Substitutions in a nanobody against a Bdellovibrio CPXCG protein

The starting design was a 126-residue nanobody sitting along a strand of its target, a CPXCG motif-containing cysteine-rich protein from Bdellovibrio. All structures and binding effects here were computed, and none was tested experimentally.

Target sequence: MDYKVICPHCREKFAMTLYHEDGDDQEFIYDCEVCCHPIAIQAHWDQEHRRFSLNVGRGDGYDEMPI

Starting nanobody: QVQLVESGGGLVQPGGSLRLSCAASGSIISLNANGWYRQAPGKQRELVAHINVRGNPYYADSVKGRFTISRDNAKNTVYLQMNSLKPEDTAVYYCNEARYDPGRGIYYLTRGKASWGQGTQVTVSS

Numbering is sequential along each chain and follows no antibody scheme. In CDR3, Tyr107 paired its backbone with target Ile29, and Leu109 and Thr110 did so with target Glu27, while Arg104 and Lys113 formed salt bridges to target Asp22. Tyr58 in CDR2 rested on target His9 and Pro38, and the framework reached target Glu27 and Arg58 through Asp60. Each trial was built on and compared with the best design so far, called the reference.

Trial 1 was Asn56Tyr in CDR2, where the asparagine had no steady target contact. In this variant, the predicted interaction with the target was preserved. The tyrosine only grazed target Cys36, probably burying too little of its ring to matter, and the reference stayed.

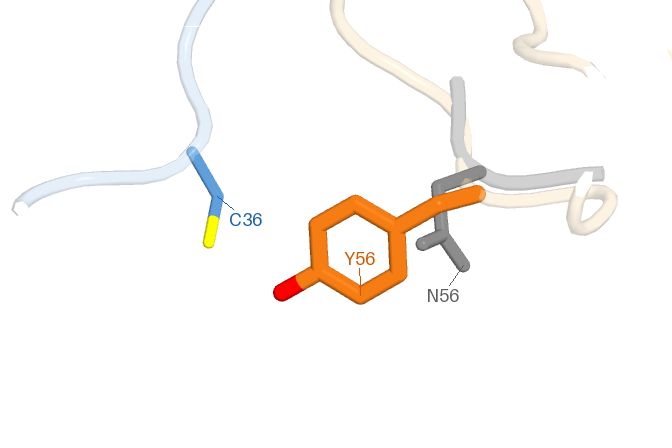
Asn56Tyr beside target Cys36, with the old side chain gray, the new one orange and target residues blue. Dashes in these pictures mark polar contacts in a single prediction; only those that persist from model to model count as bonds in the text.

Trial 2 was Arg104Ser/Ile106Tyr. Besides its salt bridge, Arg104 had touched target Tyr19 and hydrogen-bonded to the target's Thr17 backbone, while Ile106 lay on target Phe28 and Tyr30. The pair made modelled binding about the same and was not kept. Ser104 only brushed target Tyr30, but Tyr106 held the isoleucine's contacts, reached target Met16 and took over the Thr17 bond. Gains and losses may have cancelled.

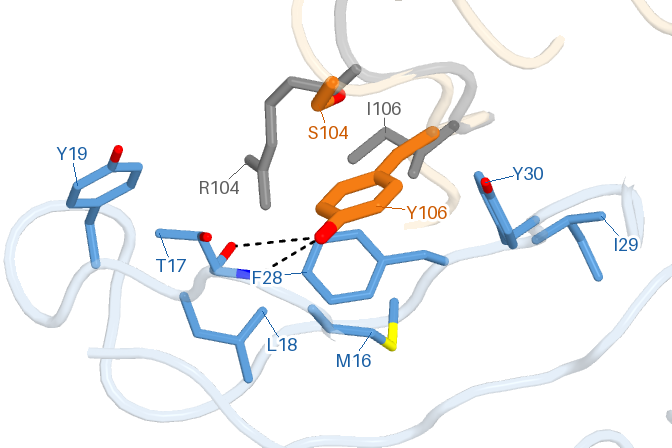
Arg104Ser/Ile106Tyr with target Met16, Thr17, Tyr19, Phe28 and Tyr30.

Trial 3, Ile106Met/Thr110Asn, replaced the same isoleucine and the threonine bonded to the backbone of target Glu27. With these substitutions, the binder was predicted to bind more avidly, and it became the reference. Met106 lay against target Met16 and Phe28. Asn110 hydrogen-bonded to the target backbone at Asp25 and Glu27 and leaned on Gln26 and Glu27. Binder Arg104 gained a salt bridge to target Glu21, though several other polar contacts went. Flexible methionine plausibly suited the hydrophobic patch, and an amide the exposed backbone, but neither was tried alone.

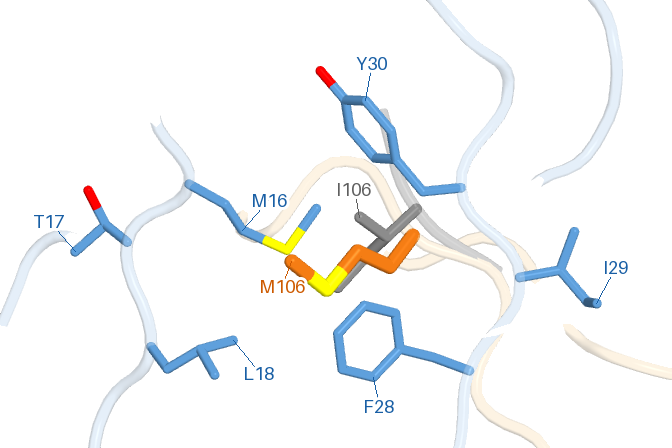
Ile106Met with target Met16, Phe28 and Tyr30.

Trial 4 was Tyr108Val/Asn110Lys. Tyr108 had come to rest on target Phe28, and Asn110 held its new backbone bonds. In this variant, the computed interaction was greatly weakened, so it was dropped. No reliable pose emerged to explain why. Lysine cannot accept hydrogen bonds through its side chain as asparagine can, which may have mattered, but the valine could also have contributed.

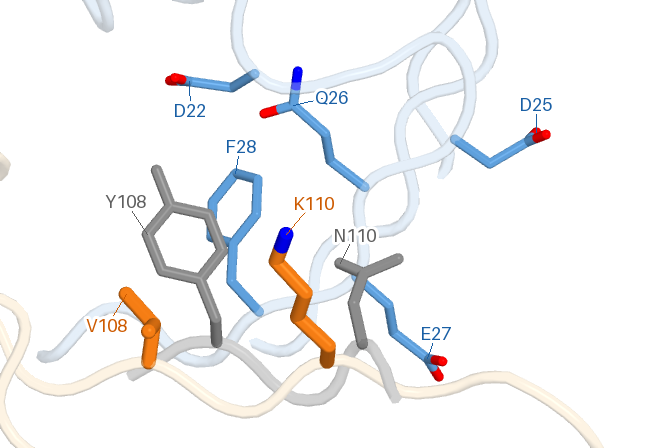
Tyr108Val/Asn110Lys laid onto the earlier pose, with target Asp22 and Asp25 through Phe28.

Trial 5 was Tyr58Leu, replacing a ring that touched target His9, His37 and Pro38. It made predicted binding much stronger and was carried forward. Leu58 settled on target Pro38 and Ala40, and the nanobody shifted. Binder His50 now met target Ile29 and binder Asn52 hydrogen-bonded to target Asp31, while framework Arg45, Glu46 and Leu47 lost contacts. The compact, branched side chain probably fitted this nonpolar patch better and let CDR2 move in.

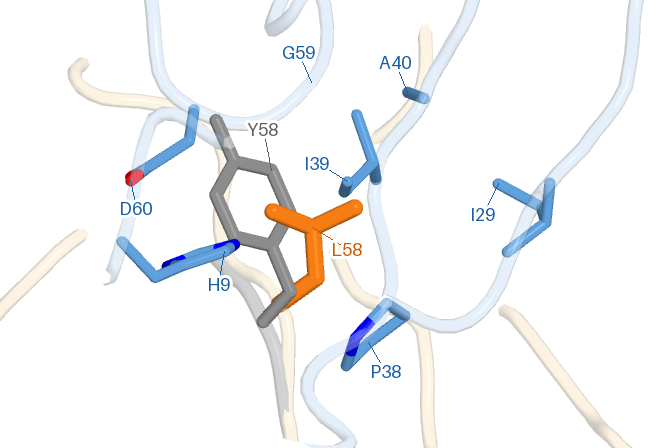
Tyr58Leu, with the old binder laid onto the new pose, near target His9, Pro38 and Ala40.

Trial 6 was Leu58Pro/Arg111Thr. It removed that leucine and an arginine that held target Asp22 by a salt bridge and a bond to its backbone. With this pair, the binder was expected to bind far less avidly, and the reference stood. The variant could not be placed with confidence. Proline may have distorted the backbone, and threonine lacks arginine's reach and charge, so either was a plausible cause.

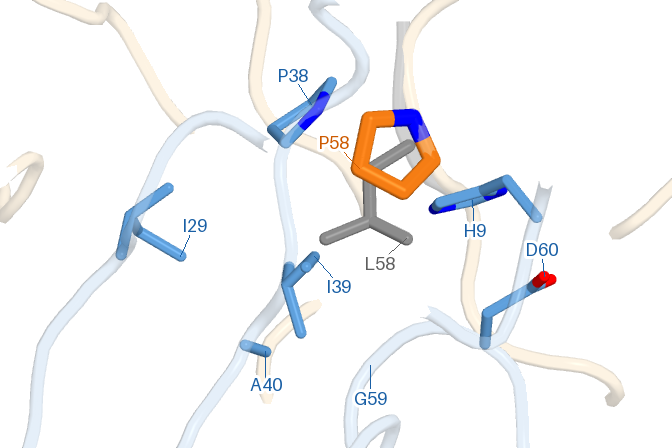
Leu58Pro laid onto the earlier pose, near target Pro38, Ile39 and Ala40.

Trial 7 was Gly105Met/Leu109Lys. Gly105 only skimmed target Tyr30, whereas Leu109 paired with the target backbone and covered Glu27, Phe28 and Ile29. In this variant, the modelled interaction was much weaker, and it was discarded. Without a dependable pose, I could only infer that a charge was unwelcome on this largely hydrophobic patch, or that the loop needed glycine's flexibility.

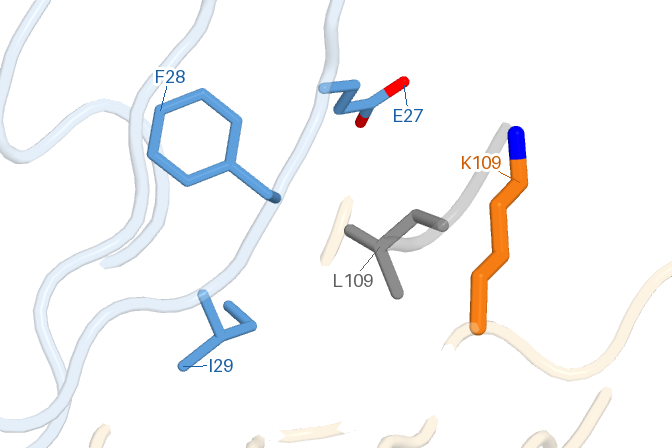
Leu109Lys laid onto the earlier pose, with target Glu27, Phe28 and Ile29.

Trial 8, Met106Gly/Leu109Ser, shortened the same leucine and removed the side chain lying on target Met16 and Phe28. It made predicted binding far weaker and was not kept. Gly106 and Ser109 barely reached target Tyr30 and Ile29, respectively. The pose shifted, and position 109 lost its backbone pairing, suggesting that hydrophobic side chains had helped hold CDR3 against the strand.

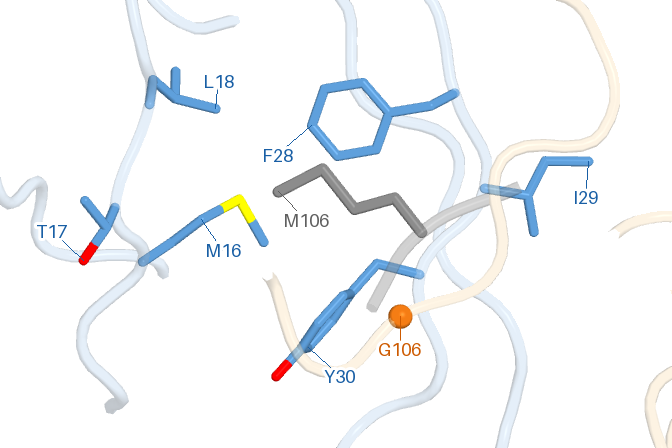
Met106Gly with target Met16, Phe28 and Tyr30.

Trial 9 was Asn52Ser. The asparagine had hydrogen-bonded to target Asp31 and the Cys36 backbone while resting against Asp31 and Pro38. With serine, the binder was predicted to bind far less avidly, so Asn52 stayed. Ser52 retained only the Pro38 contact. Its short hydroxyl side chain apparently could not bridge the partners that the amide had reached.

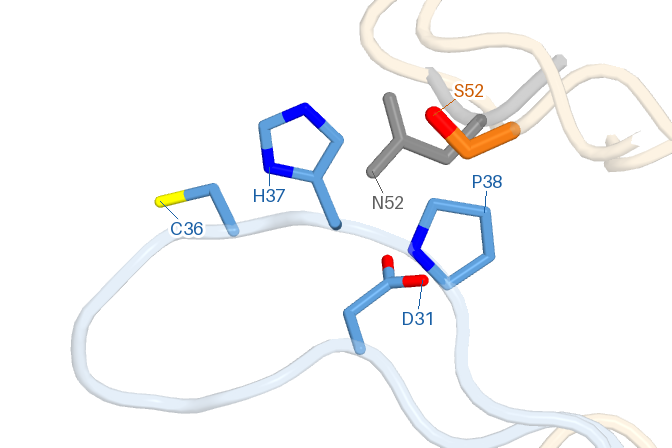
Asn52Ser with target Asp31, Cys36, His37 and Pro38.

Trial 10 was Pro57Ile/Met106Ala. Pro57 lightly touched target His37 and Pro38, and Met106 still lay on target Met16 and Phe28. In this variant, the computed interaction was weakened, and the reference was unchanged. Ile57 was as peripheral as the proline, Ala106 kept only Phe28, and binder Asn56 and Asn110 lost some packing. The shortening at 106 seemed the likelier cause, though it was not isolated.

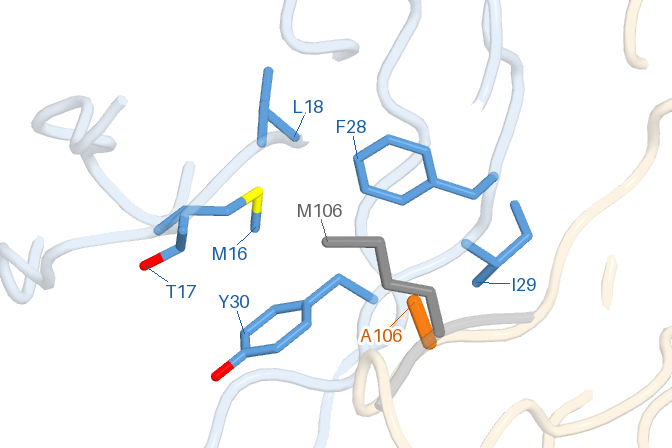
Met106Ala with target Met16, Phe28 and Tyr30.

Trial 11, Tyr107His/Leu109Asn, changed the residues whose backbones paired with target Ile29 and Glu27. It made modelled binding much weaker and was set aside. There was no trustworthy pose to inspect, but the result fitted a need for nonpolar packing at 109, without clearing the histidine.

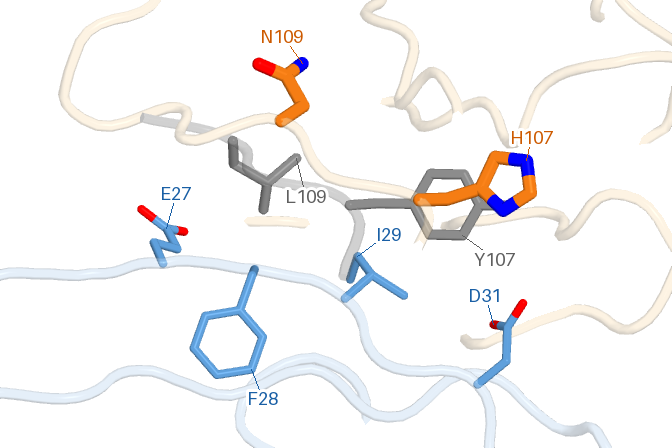
Tyr107His/Leu109Asn laid onto the earlier pose, with target Glu27, Phe28, Ile29 and Asp31.

Trial 12 was Pro57Ile/Tyr108Pro, replacing the proline near target His37 and Pro38 and the tyrosine on target Phe28. With these, the binder was expected to bind more avidly, and it became the reference. Both new residues made only glancing contact. Binder Arg45 regained its salt bridge to target Glu27 and Tyr107 settled on target Ile29, while Met106 left target Met16. The contacts did not clearly explain the gain. Pro108 may have stiffened CDR3 in a useful shape, although Ile57 could share the credit.

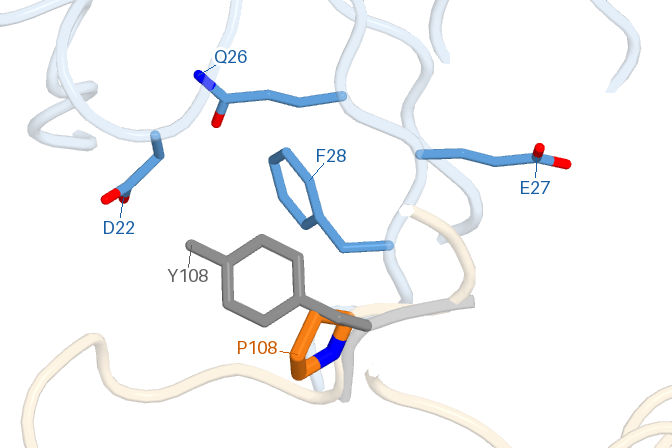
Tyr108Pro with target Asp22, Gln26, Glu27 and Phe28.

Trial 13 was Leu109Ile/Arg111Phe. Leu109 covered target Glu27 through Ile29, and Arg111 lay against target Asp22, bonded to its backbone. In this variant, the predicted interaction was preserved, and the reference stayed. Ile109 reproduced the leucine's contacts, as a similar aliphatic residue might. Phe111 lost the hydrogen bond but spread over target Asp22, Gln26 and Phe28, perhaps an even trade.

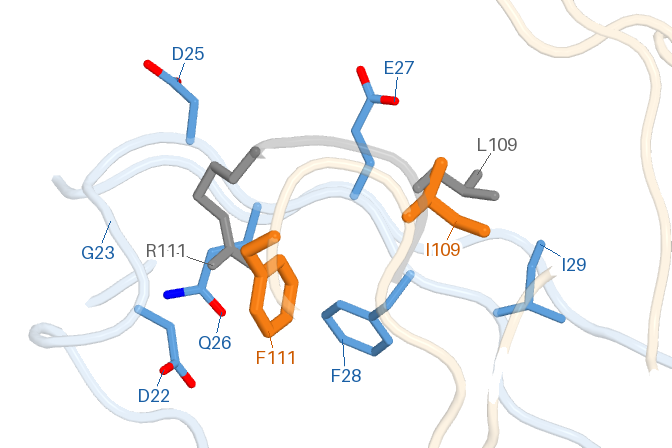
Leu109Ile/Arg111Phe with target Asp22 and Gln26 through Ile29.

Trial 14 was Arg54Tyr, at a CDR2 residue resting on target Cys36. It made computed binding little different and was not adopted. Tyr54 kept that contact and added target Asp31, so a positive charge seemed unnecessary here.

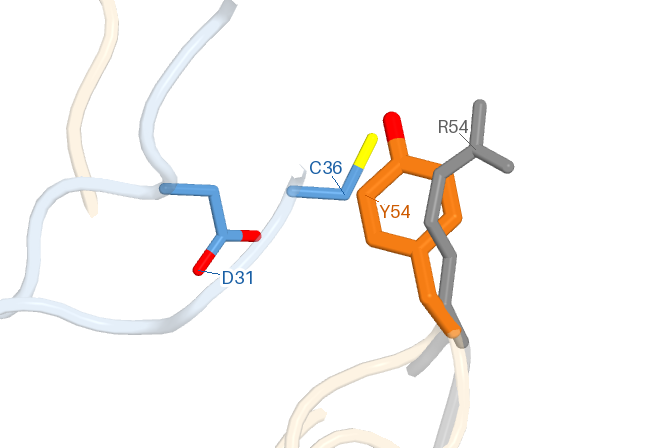
Arg54Tyr with target Asp31 and Cys36.

Trial 15 was Leu109His alone, again at the leucine over target Glu27, Phe28 and Ile29. With histidine, the binder was predicted to bind far less avidly, and Leu109 was retained. No convincing pose was found, but this time the loss belonged to one position. A flat, polar ring was probably a poor replacement for an aliphatic side chain.

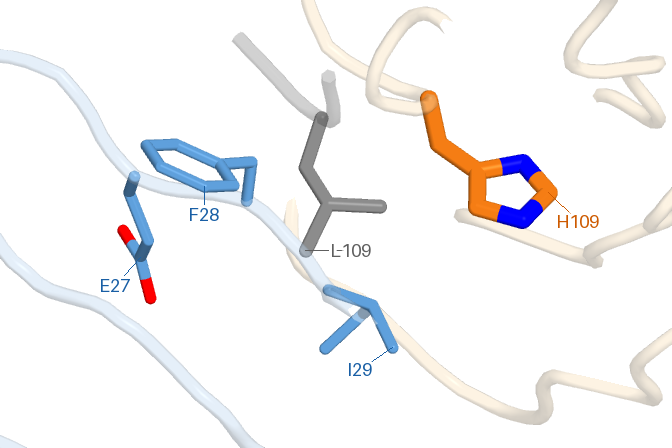
Leu109His laid onto the earlier pose, with target Glu27, Phe28 and Ile29.

Trial 16 was Arg104Ile/Pro108Asn. Arg104 lay on target Tyr19 and formed salt bridges to Glu21 and Asp22, while Pro108 grazed target Glu27 and Phe28. In this variant, the modelled interaction was greatly weakened, and it was dropped. Both new residues touched target Phe28, but those salt bridges vanished, and binder Asn110 and Arg111 lost bonds to the target backbone at Asp25 and Asp22. Lost charge and a looser loop may both have contributed, although losing Arg104 had been tolerated alongside Ile106Tyr.

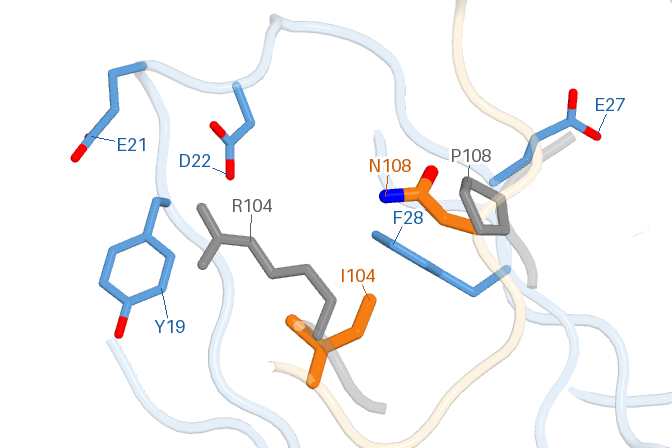
Arg104Ile/Pro108Asn with target Tyr19, Glu21, Asp22, Glu27 and Phe28.

The best design overall came from trial 12 and carried Pro57Ile/Tyr58Leu/Ile106Met/Tyr108Pro/Thr110Asn. It had a confidently modelled interface and was predicted to bind far better than the start.

Final nanobody: QVQLVESGGGLVQPGGSLRLSCAASGSIISLNANGWYRQAPGKQRELVAHINVRGNILYADSVKGRFTISRDNAKNTVYLQMNSLKPEDTAVYYCNEARYDPGRGMYPLNRGKASWGQGTQVTVSS

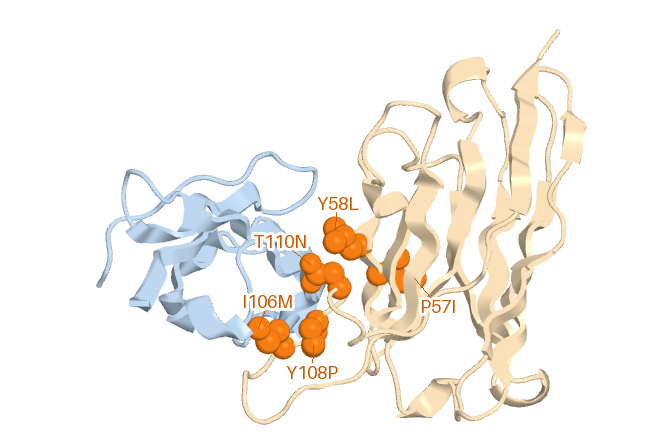
The final complex, with the target pale blue, the binder pale orange and side chains differing from the start as orange spheres.

The predictions favored a CDR3 paired with the target's Glu27 to Ile29 strand through the backbones of binder residues 107 and 109. Position 109 called for a branched aliphatic side chain, leucine or isoleucine. Paired substitutions suggested, less firmly, a sizeable hydrophobic residue at 106 over target Phe28, proline at 108, asparagine at 110 for the target backbone, and arginine at 104 facing target Glu21 and Asp22. In CDR2, single substitutions supported leucine at 58 against target Pro38 and Ala40, and asparagine at 52 between target Asp31 and Cys36.

Aromatic residues at binder positions 54, 56 and 111 were tolerated without predicted gain. The changes to avoid were a polar or charged residue at 109 and a shortened side chain at 52, and probably also glycine or alanine at 106 and proline at 58.